A binder for this site has to satisfy two kinds of chemistry at once. The target, a rhodanese domain-containing protein from Rhodobacterales, presents aromatic and aliphatic side chains on neighbouring helices, bordered by charged groups and glycine-rich backbone. A partner must cover the nonpolar surface while replacing the water it strips from the polar atoms.

The target sequence is: MTFTRRHIMALLAAVPFQSLATQSTAQSSDIWSATDSYAALSKGDIRMLDIRTPPEWAETGVAKGAWPVNLHDRSFGKRLFAAQELAQGRPVALICATGGRTGGVLGYLRQSAFAGFIDVSEGMMGSPAGPGWLKLGLPIVPAAEALAALPDVLRA

The starting design, a 68-residue minibinder, is: ESQEEKDKRELREIMKKYGPNFFKEMKEQLRKRLAEAKSEEERKKYRRLLKTGPEPDAEYEPEELEQQ

Predicted complex (target, then binder):
Amino acid sequence: MTFTRRHIMALLAAVPFQSLATQSTAQSSDIWSATDSYAALSKGDIRMLDIRTPPEWAETGVAKGAWPVNLHDRSFGKRLFAAQELAQGRPVALICATGGRTGGVLGYLRQSAFAGFIDVSEGMMGSPAGPGWLKLGLPIVPAAEALAALPDVLRA
Amino acid sequence: ESQEEKDKRELREIMKKYGPNFFKEMKEQLRKRLAEAKSEEERKKYRRLLKTGPEPDAEYEPEELEQQ
Repeated sequence: MTFTRRHIMALLAAVPFQSLATQSTAQSSDIWSATDSYAALSKGDIRMLDIRTPPEWAETGVAKGAWPVNLHDRSFGKRLFAAQELAQGRPVALICATGGRTGGVLGYLRQSAFAGFIDVSEGMMGSPAGPGWLKLGLPIVPAAEALAALPDVLRA
Repeated sequence: ESQEEKDKRELREIMKKYGPNFFKEMKEQLRKRLAEAKSEEERKKYRRLLKTGPEPDAEYEPEELEQQ
């Protein structure tokens, strides 16, 4: 027997998969907490859209790593599905102020069997689901920074 | 008026103005999935979804509009 990393890694590979799969079960639902959503977003495991309006983005900032994509826009559908293409198989989370807008959008998507979208139902400002992004102290960036980082295909 | 009632009213106003374009795009996405489907079961699913939703006049369960 050798103590090489290759042999030890091969024997241990199944154990890490089993542990991660068990823990990942909680993240397979389409409603996630703001804390879990930020953790996944910061690791690059999901993408996120802030579907509020420009005045709302200016007032609070935008969740760090989120793409600002206004629901009040004729191109919202095209931009939503373009974001899913950019996500390359990763879930796309949606956040608004208090969960009402994202809940409605997710309802429409679910009704037509579109998978791969997450509702961050706490919102930026809080809801019955929890205190929300801002009260939790999760990171934000100024609206101008978030807009400058927006991929061209997601621009109105 | 409660926050939930405000949220429902806001969503209705948004969808009245922008919903037609959103539903049109969803139908286009369903057509794409139908064209790319690899089994007859998937094709039957997408054909049914194209017939019954997402429509402006489709019945909408209030639960999705009230909270989520």

The binder lays its long first helix across the site, with D7 and E10 near target T98 and R101, its middle against target H72 and Y108, and its far end over target F81 and F114. All mutations are in the binder; E56 and residues numbered above 70 belong to the target. Every structure and every effect on binding described here is computed, not measured.

The first round, L11F/M26L, makes predicted binding stronger. L11 touches only target G104, whereas phenylalanine also reaches L71, R101, V105 and Y108, plausibly filling space that leucine leaves open. L26 keeps the methionine's contacts with target F81 and F114 but gives up Y108 and L109. The binder shifts, and D7 gains a salt bridge to R101 and a hydrogen bond to the T98 backbone. Neither mutation can be credited alone, and both enter the working design.

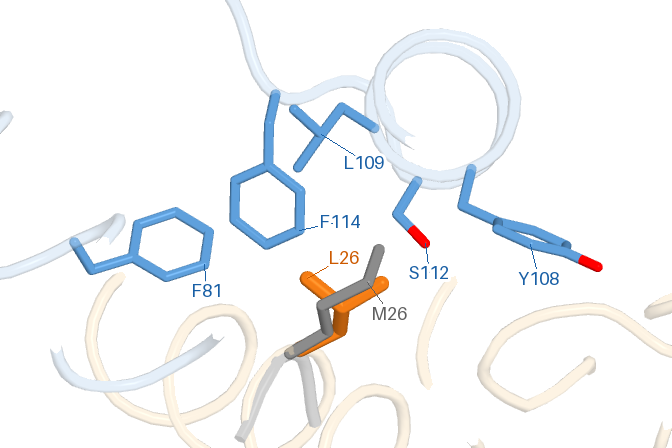
M26L beside target F81, Y108, L109 and F114, with the old side chain in gray, the new one in orange and the target in blue. Here and below, any dashes link polar atoms that lie close in one sampled model; a bond that most other predictions lack is treated as absent in the text.

I14L/F22M/L30R brings a large predicted loss. In the working design, I14 rests on target L71 and H72, F22 on F76, G77 and Y108, and L30 on F114. The variant cannot be placed reliably, so its contacts are unknown. Removing a central ring or putting a charge against F114 could each be costly, and the set is dropped.

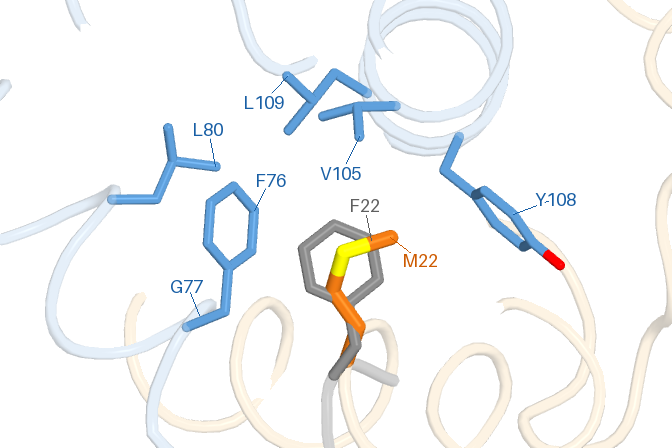
F22M with target F76, G77, L80 and Y108.

With Y18R/E59L, predicted binding is essentially unchanged. Y18 lies along target H72, D73 and R74, while arginine concentrates on H72 and bonds to its backbone, perhaps an even trade. Loop position 59 has no lasting contact in either form. The working design stays as it is.

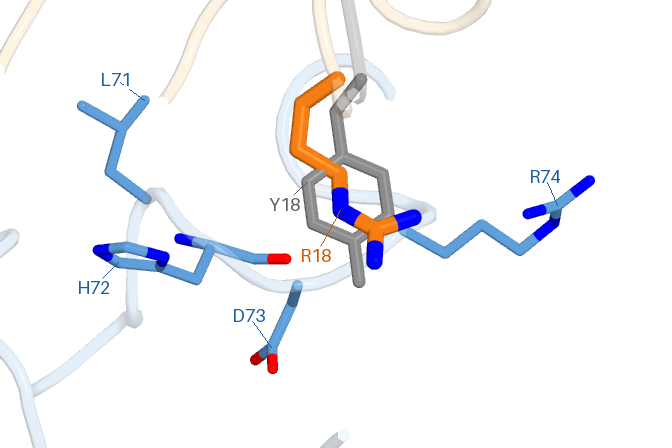
Y18R next to target L71, H72, D73 and R74.

Predicted binding is much weaker after F11L/E25D/Q29F. Back at leucine, position 11 again touches only target G104. D25 preserves the salt bridge to target K78, and F29 keeps the glutamine's contacts with F81 and F114 while adding E85. The binder shifts and D7 loses its bond to the T98 backbone. Loss of the F11 ring is the simplest inference, consistent with the first round, and none of these mutations is kept.

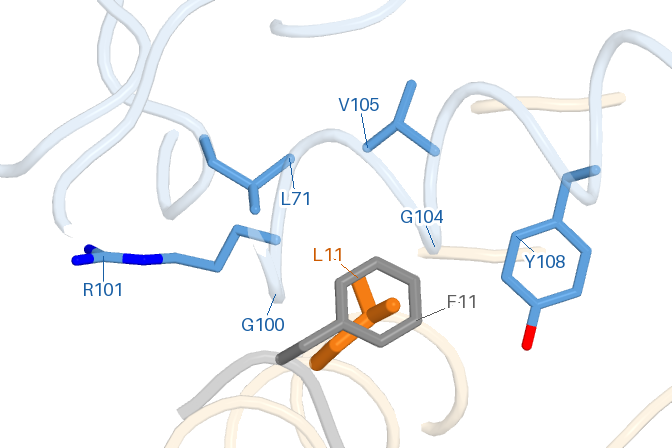
F11L among target L71, R101, G104, V105 and Y108.

L26A/R33L produces a large predicted loss. Alanine still touches target F81 and F114, but has much less surface to offer than leucine. R33 hydrogen-bonds to target Q84 and lies against F114, whereas L33 does neither. Thinning this end of the interface may explain why the binder moves, with F11 leaving L71 and Y18 leaving D73. The pair is discarded.

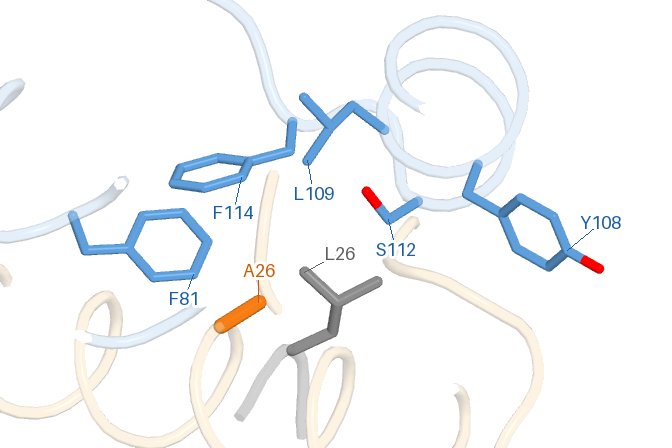
L26A with target F81, Y108, L109 and F114.

N21L/A58I leaves predicted binding about level. Leucine leans on target R74 just as asparagine does, which suggests that the amide is dispensable. Position 58, in a loop, makes no persistent contact before or after. Neither mutation is adopted.

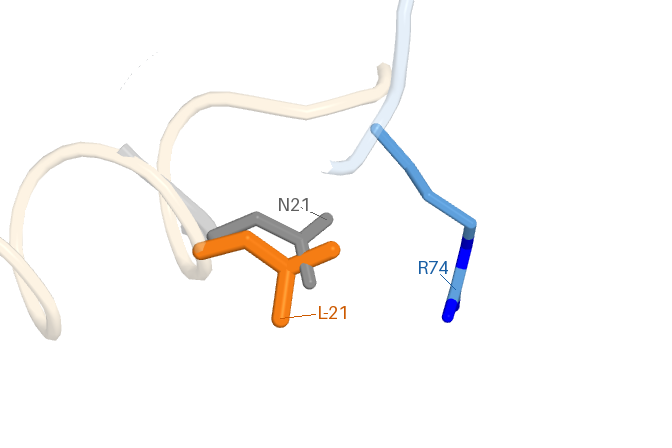
N21L beside target R74.

Q3K/E4K also makes no appreciable difference to predicted binding. Q3 sits against target A97 and T98, while K3 only grazes T98 and M125. Position 4 goes the other way, from a glancing contact to resting on T98 and bonding to its backbone. The effects may cancel, and the working design is retained.

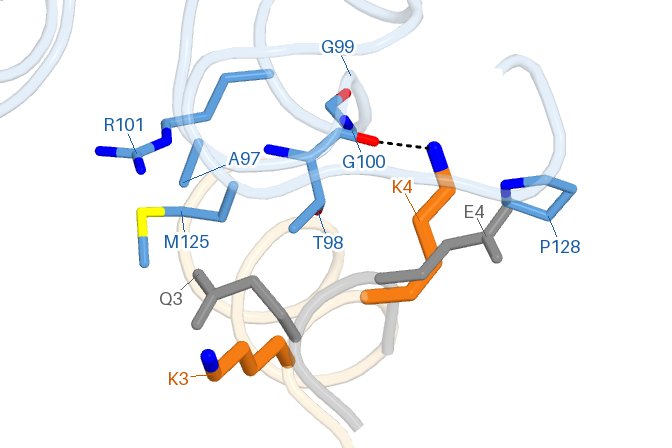
Q3K/E4K near target A97, T98, M125 and P128.

Y18H/E25F weakens predicted binding. Histidine keeps target H72 and R74 and bonds to the H72 backbone, but does not reach D73. F25 still lies against target G77 and K78, yet loses the glutamate's salt bridge to K78 and its contact with F81. Since position 18 has already tolerated arginine, the missing charge pair is the likelier cost. Both mutations are set aside.

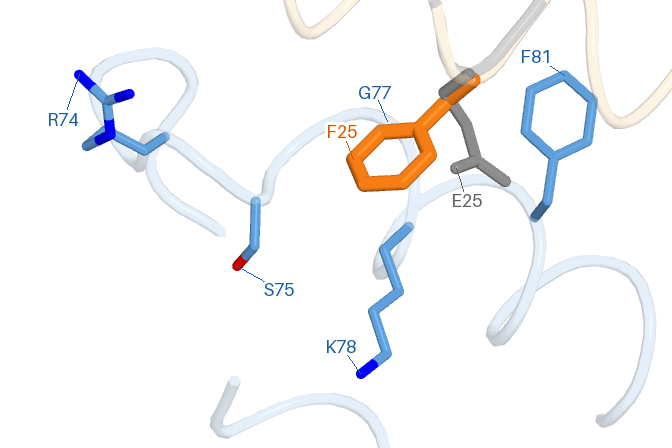
E25F with target G77, K78 and F81.

For F23Y/E25F/R33Q, predicted binding is far weaker. Y23 stays on target Y108 and adds a hydrogen bond to it. F25 touches F81 this time but again cannot pair with K78, and the shorter Q33 loses the arginine's bond to Q84 and only brushes F114. One new hydrogen bond seems poor compensation for these polar links, and the variant is not kept.

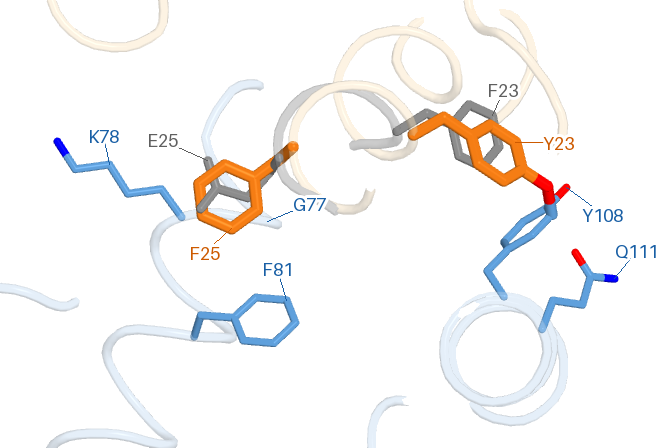
E25F/F23Y with target G77, K78, F81 and Y108.

E25G/E28A/L30D leads to a large predicted loss. E25 and E28 both form salt bridges with target K78, and both bridges disappear. Aspartate at 30 scarcely meets F114, where leucine offers a matching nonpolar surface. The binder shifts and R33 lets go of Q84. Glycine may also loosen the helix, so several causes are plausible. The working design stands.

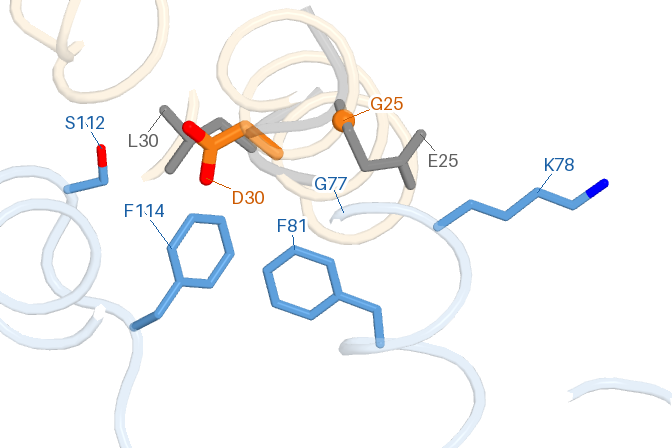
E25G/L30D with target K78, F81, S112 and F114.

D7N/E10Q/F23H makes predicted binding much weaker. D7 and E10 each pair with target R101, and D7 also hydrogen-bonds to T98. Their neutral amides, though similar in shape, hold no steady contact, while H23 stays on Y108 as phenylalanine does. Both acids lie near target E56, but relieving that repulsion apparently does not repay the lost salt bridges. The set is dropped.

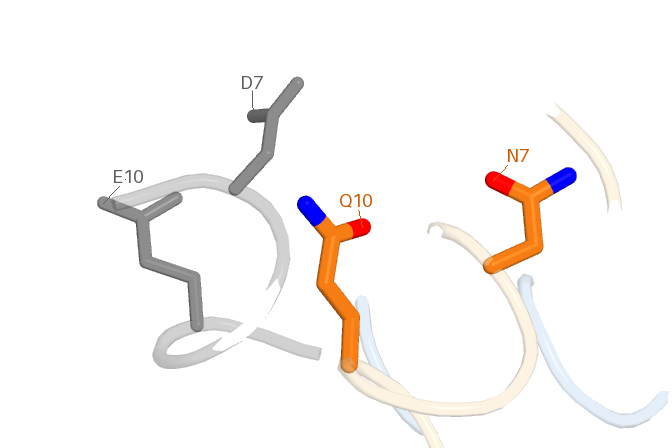
D7N/E10Q, with the old binder laid onto the new pose and no target residue near enough to draw.

A predicted loss follows I14L/A58V. Leucine touches the same target residues as isoleucine, L71 and H72, and position 58 remains free of stable contacts. Farther along, R33 loses its bond to Q84. The local contacts do not explain the result, though the branching at position 14 may matter. The pair is not carried forward.

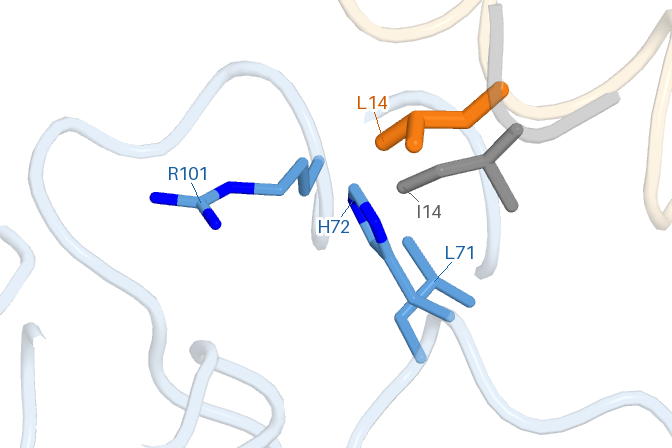
I14L beside target L71, H72 and R101.

Q3L/T52S/E55G gives a predicted gain. L3 only skims target T98 and M125, where glutamine rests on A97 and T98, and position 52 has no lasting contact either way. Loop residue E55 grazes target Y108 and Q111, whereas G55 makes a backbone hydrogen bond to Q111, perhaps because glycine lets the loop bend closer. E4 also settles on target P128, and D7 gains a bond to the R101 backbone. The credit cannot be divided, and all three mutations join the working design.

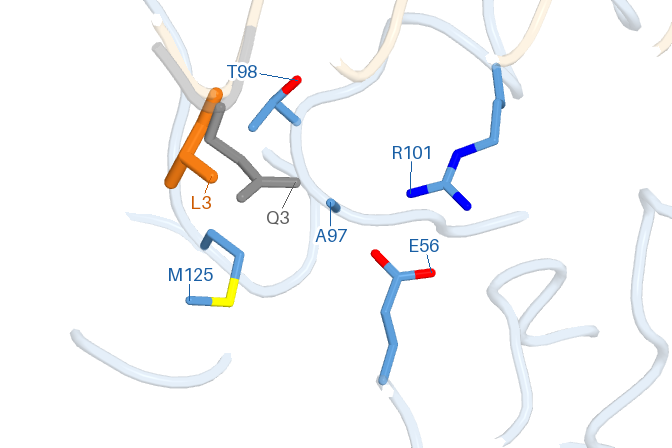
Q3L near target A97, T98 and M125.

With N21Y/L26Y/K32M, predicted binding is weaker. Y21 touches target R74 as asparagine does, and position 32 stays out of contact. Tyrosine at 26 keeps F114, adds L109, and hydrogen-bonds to S112 and the Y108 backbone, but it abandons the leucine's contact with F81. G55 also loses its bond to Q111. The larger polar ring may fit less well despite its new bonds, and the variant is discarded.

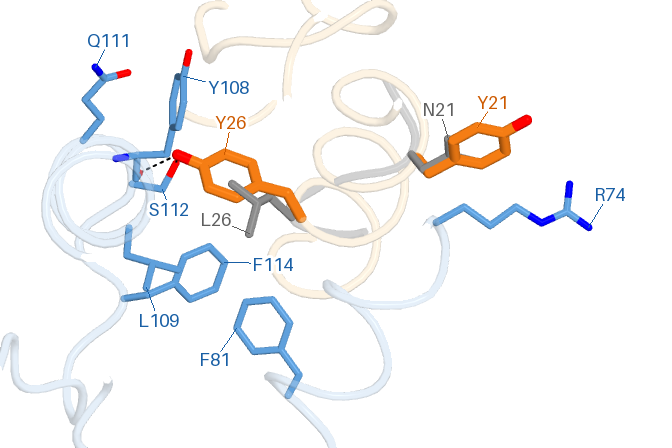
L26Y/N21Y with target R74, F81, Y108, S112 and F114.

L3Y/D7M results in a predicted loss. Y3 engages more than leucine does, bonding to the target T98 backbone and lying on P128. Methionine at 7, however, only touches G100, whereas aspartate bonds to the backbone of T98, G100 and R101 and pairs with the R101 charge. Backbone amides at the start of a helix are natural partners for a carboxylate, which methionine cannot imitate. The working design is unchanged.

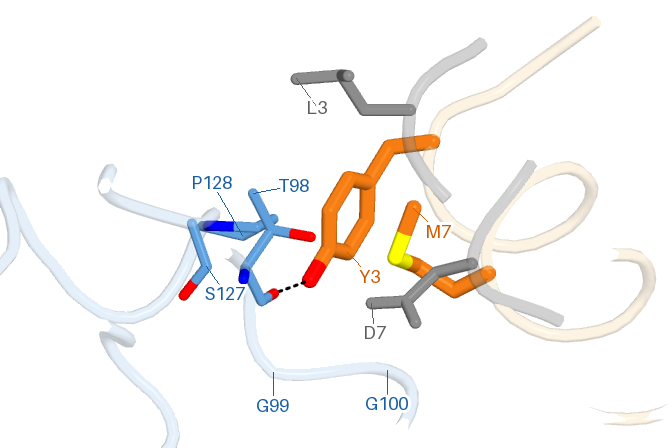
D7M/L3Y near target T98, G100 and P128, with the old binder laid onto the new pose.

F11V/M15F makes predicted binding far weaker. Valine touches target G100 and R101 but loses the ring's contacts with L71, G104, V105 and Y108. F15 keeps the methionine's contact with Y108 and adds V105, while D7 loses its bond to the R101 backbone. A ring one helical turn away appears unable to stand in for F11, and the pair is not adopted.

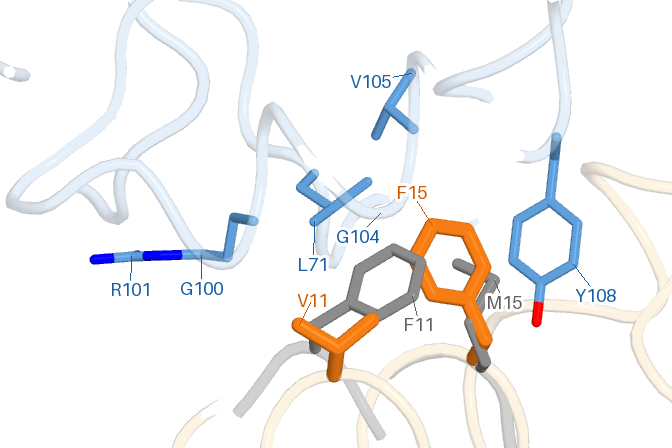
F11V/M15F among target L71, R101, V105 and Y108.

The best design overall carries Q3L/L11F/M26L/T52S/E55G, with a confidently modelled interface and stronger predicted binding than the start.

Its sequence is: ESLEEKDKREFREIMKKYGPNFFKELKEQLRKRLAEAKSEEERKKYRRLLKSGPGPDAEYEPEELEQQ

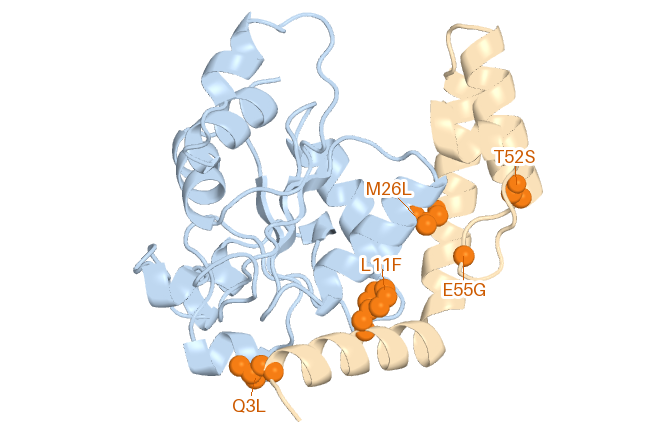
The whole final complex, with the target in pale blue, the binder in pale orange and side chains that differ from the start as orange spheres.

For this target, the predictions favor a helix with a nonpolar middle and charged anchors on either side, although each inference rests on mutations made in groups. Binder position 11 appears to need a large ring spanning target L71, V105 and Y108, supported by I14 and F22. Leucines at 26 and 30 suit the aromatic patch formed by target F81 and F114.

At one end, the predictions favor acids at binder positions 7 and 10 for target R101, with D7 also engaging the backbone around T98. At the other, they favor E25 and E28 for target K78, and the long R33 for Q84 and F114. Glycine at 55 may help the binder's loop reach target Q111, while positions 3, 4, 18, 21 and 59 tolerate some substitution.

The changes to avoid are shrinking position 11, neutralizing the acids, shortening R33, putting charge at 30, and making 26 either very small or bulky and polar. A new hydrogen bond or an extra aromatic ring is not predicted to help when it comes at the expense of these anchors.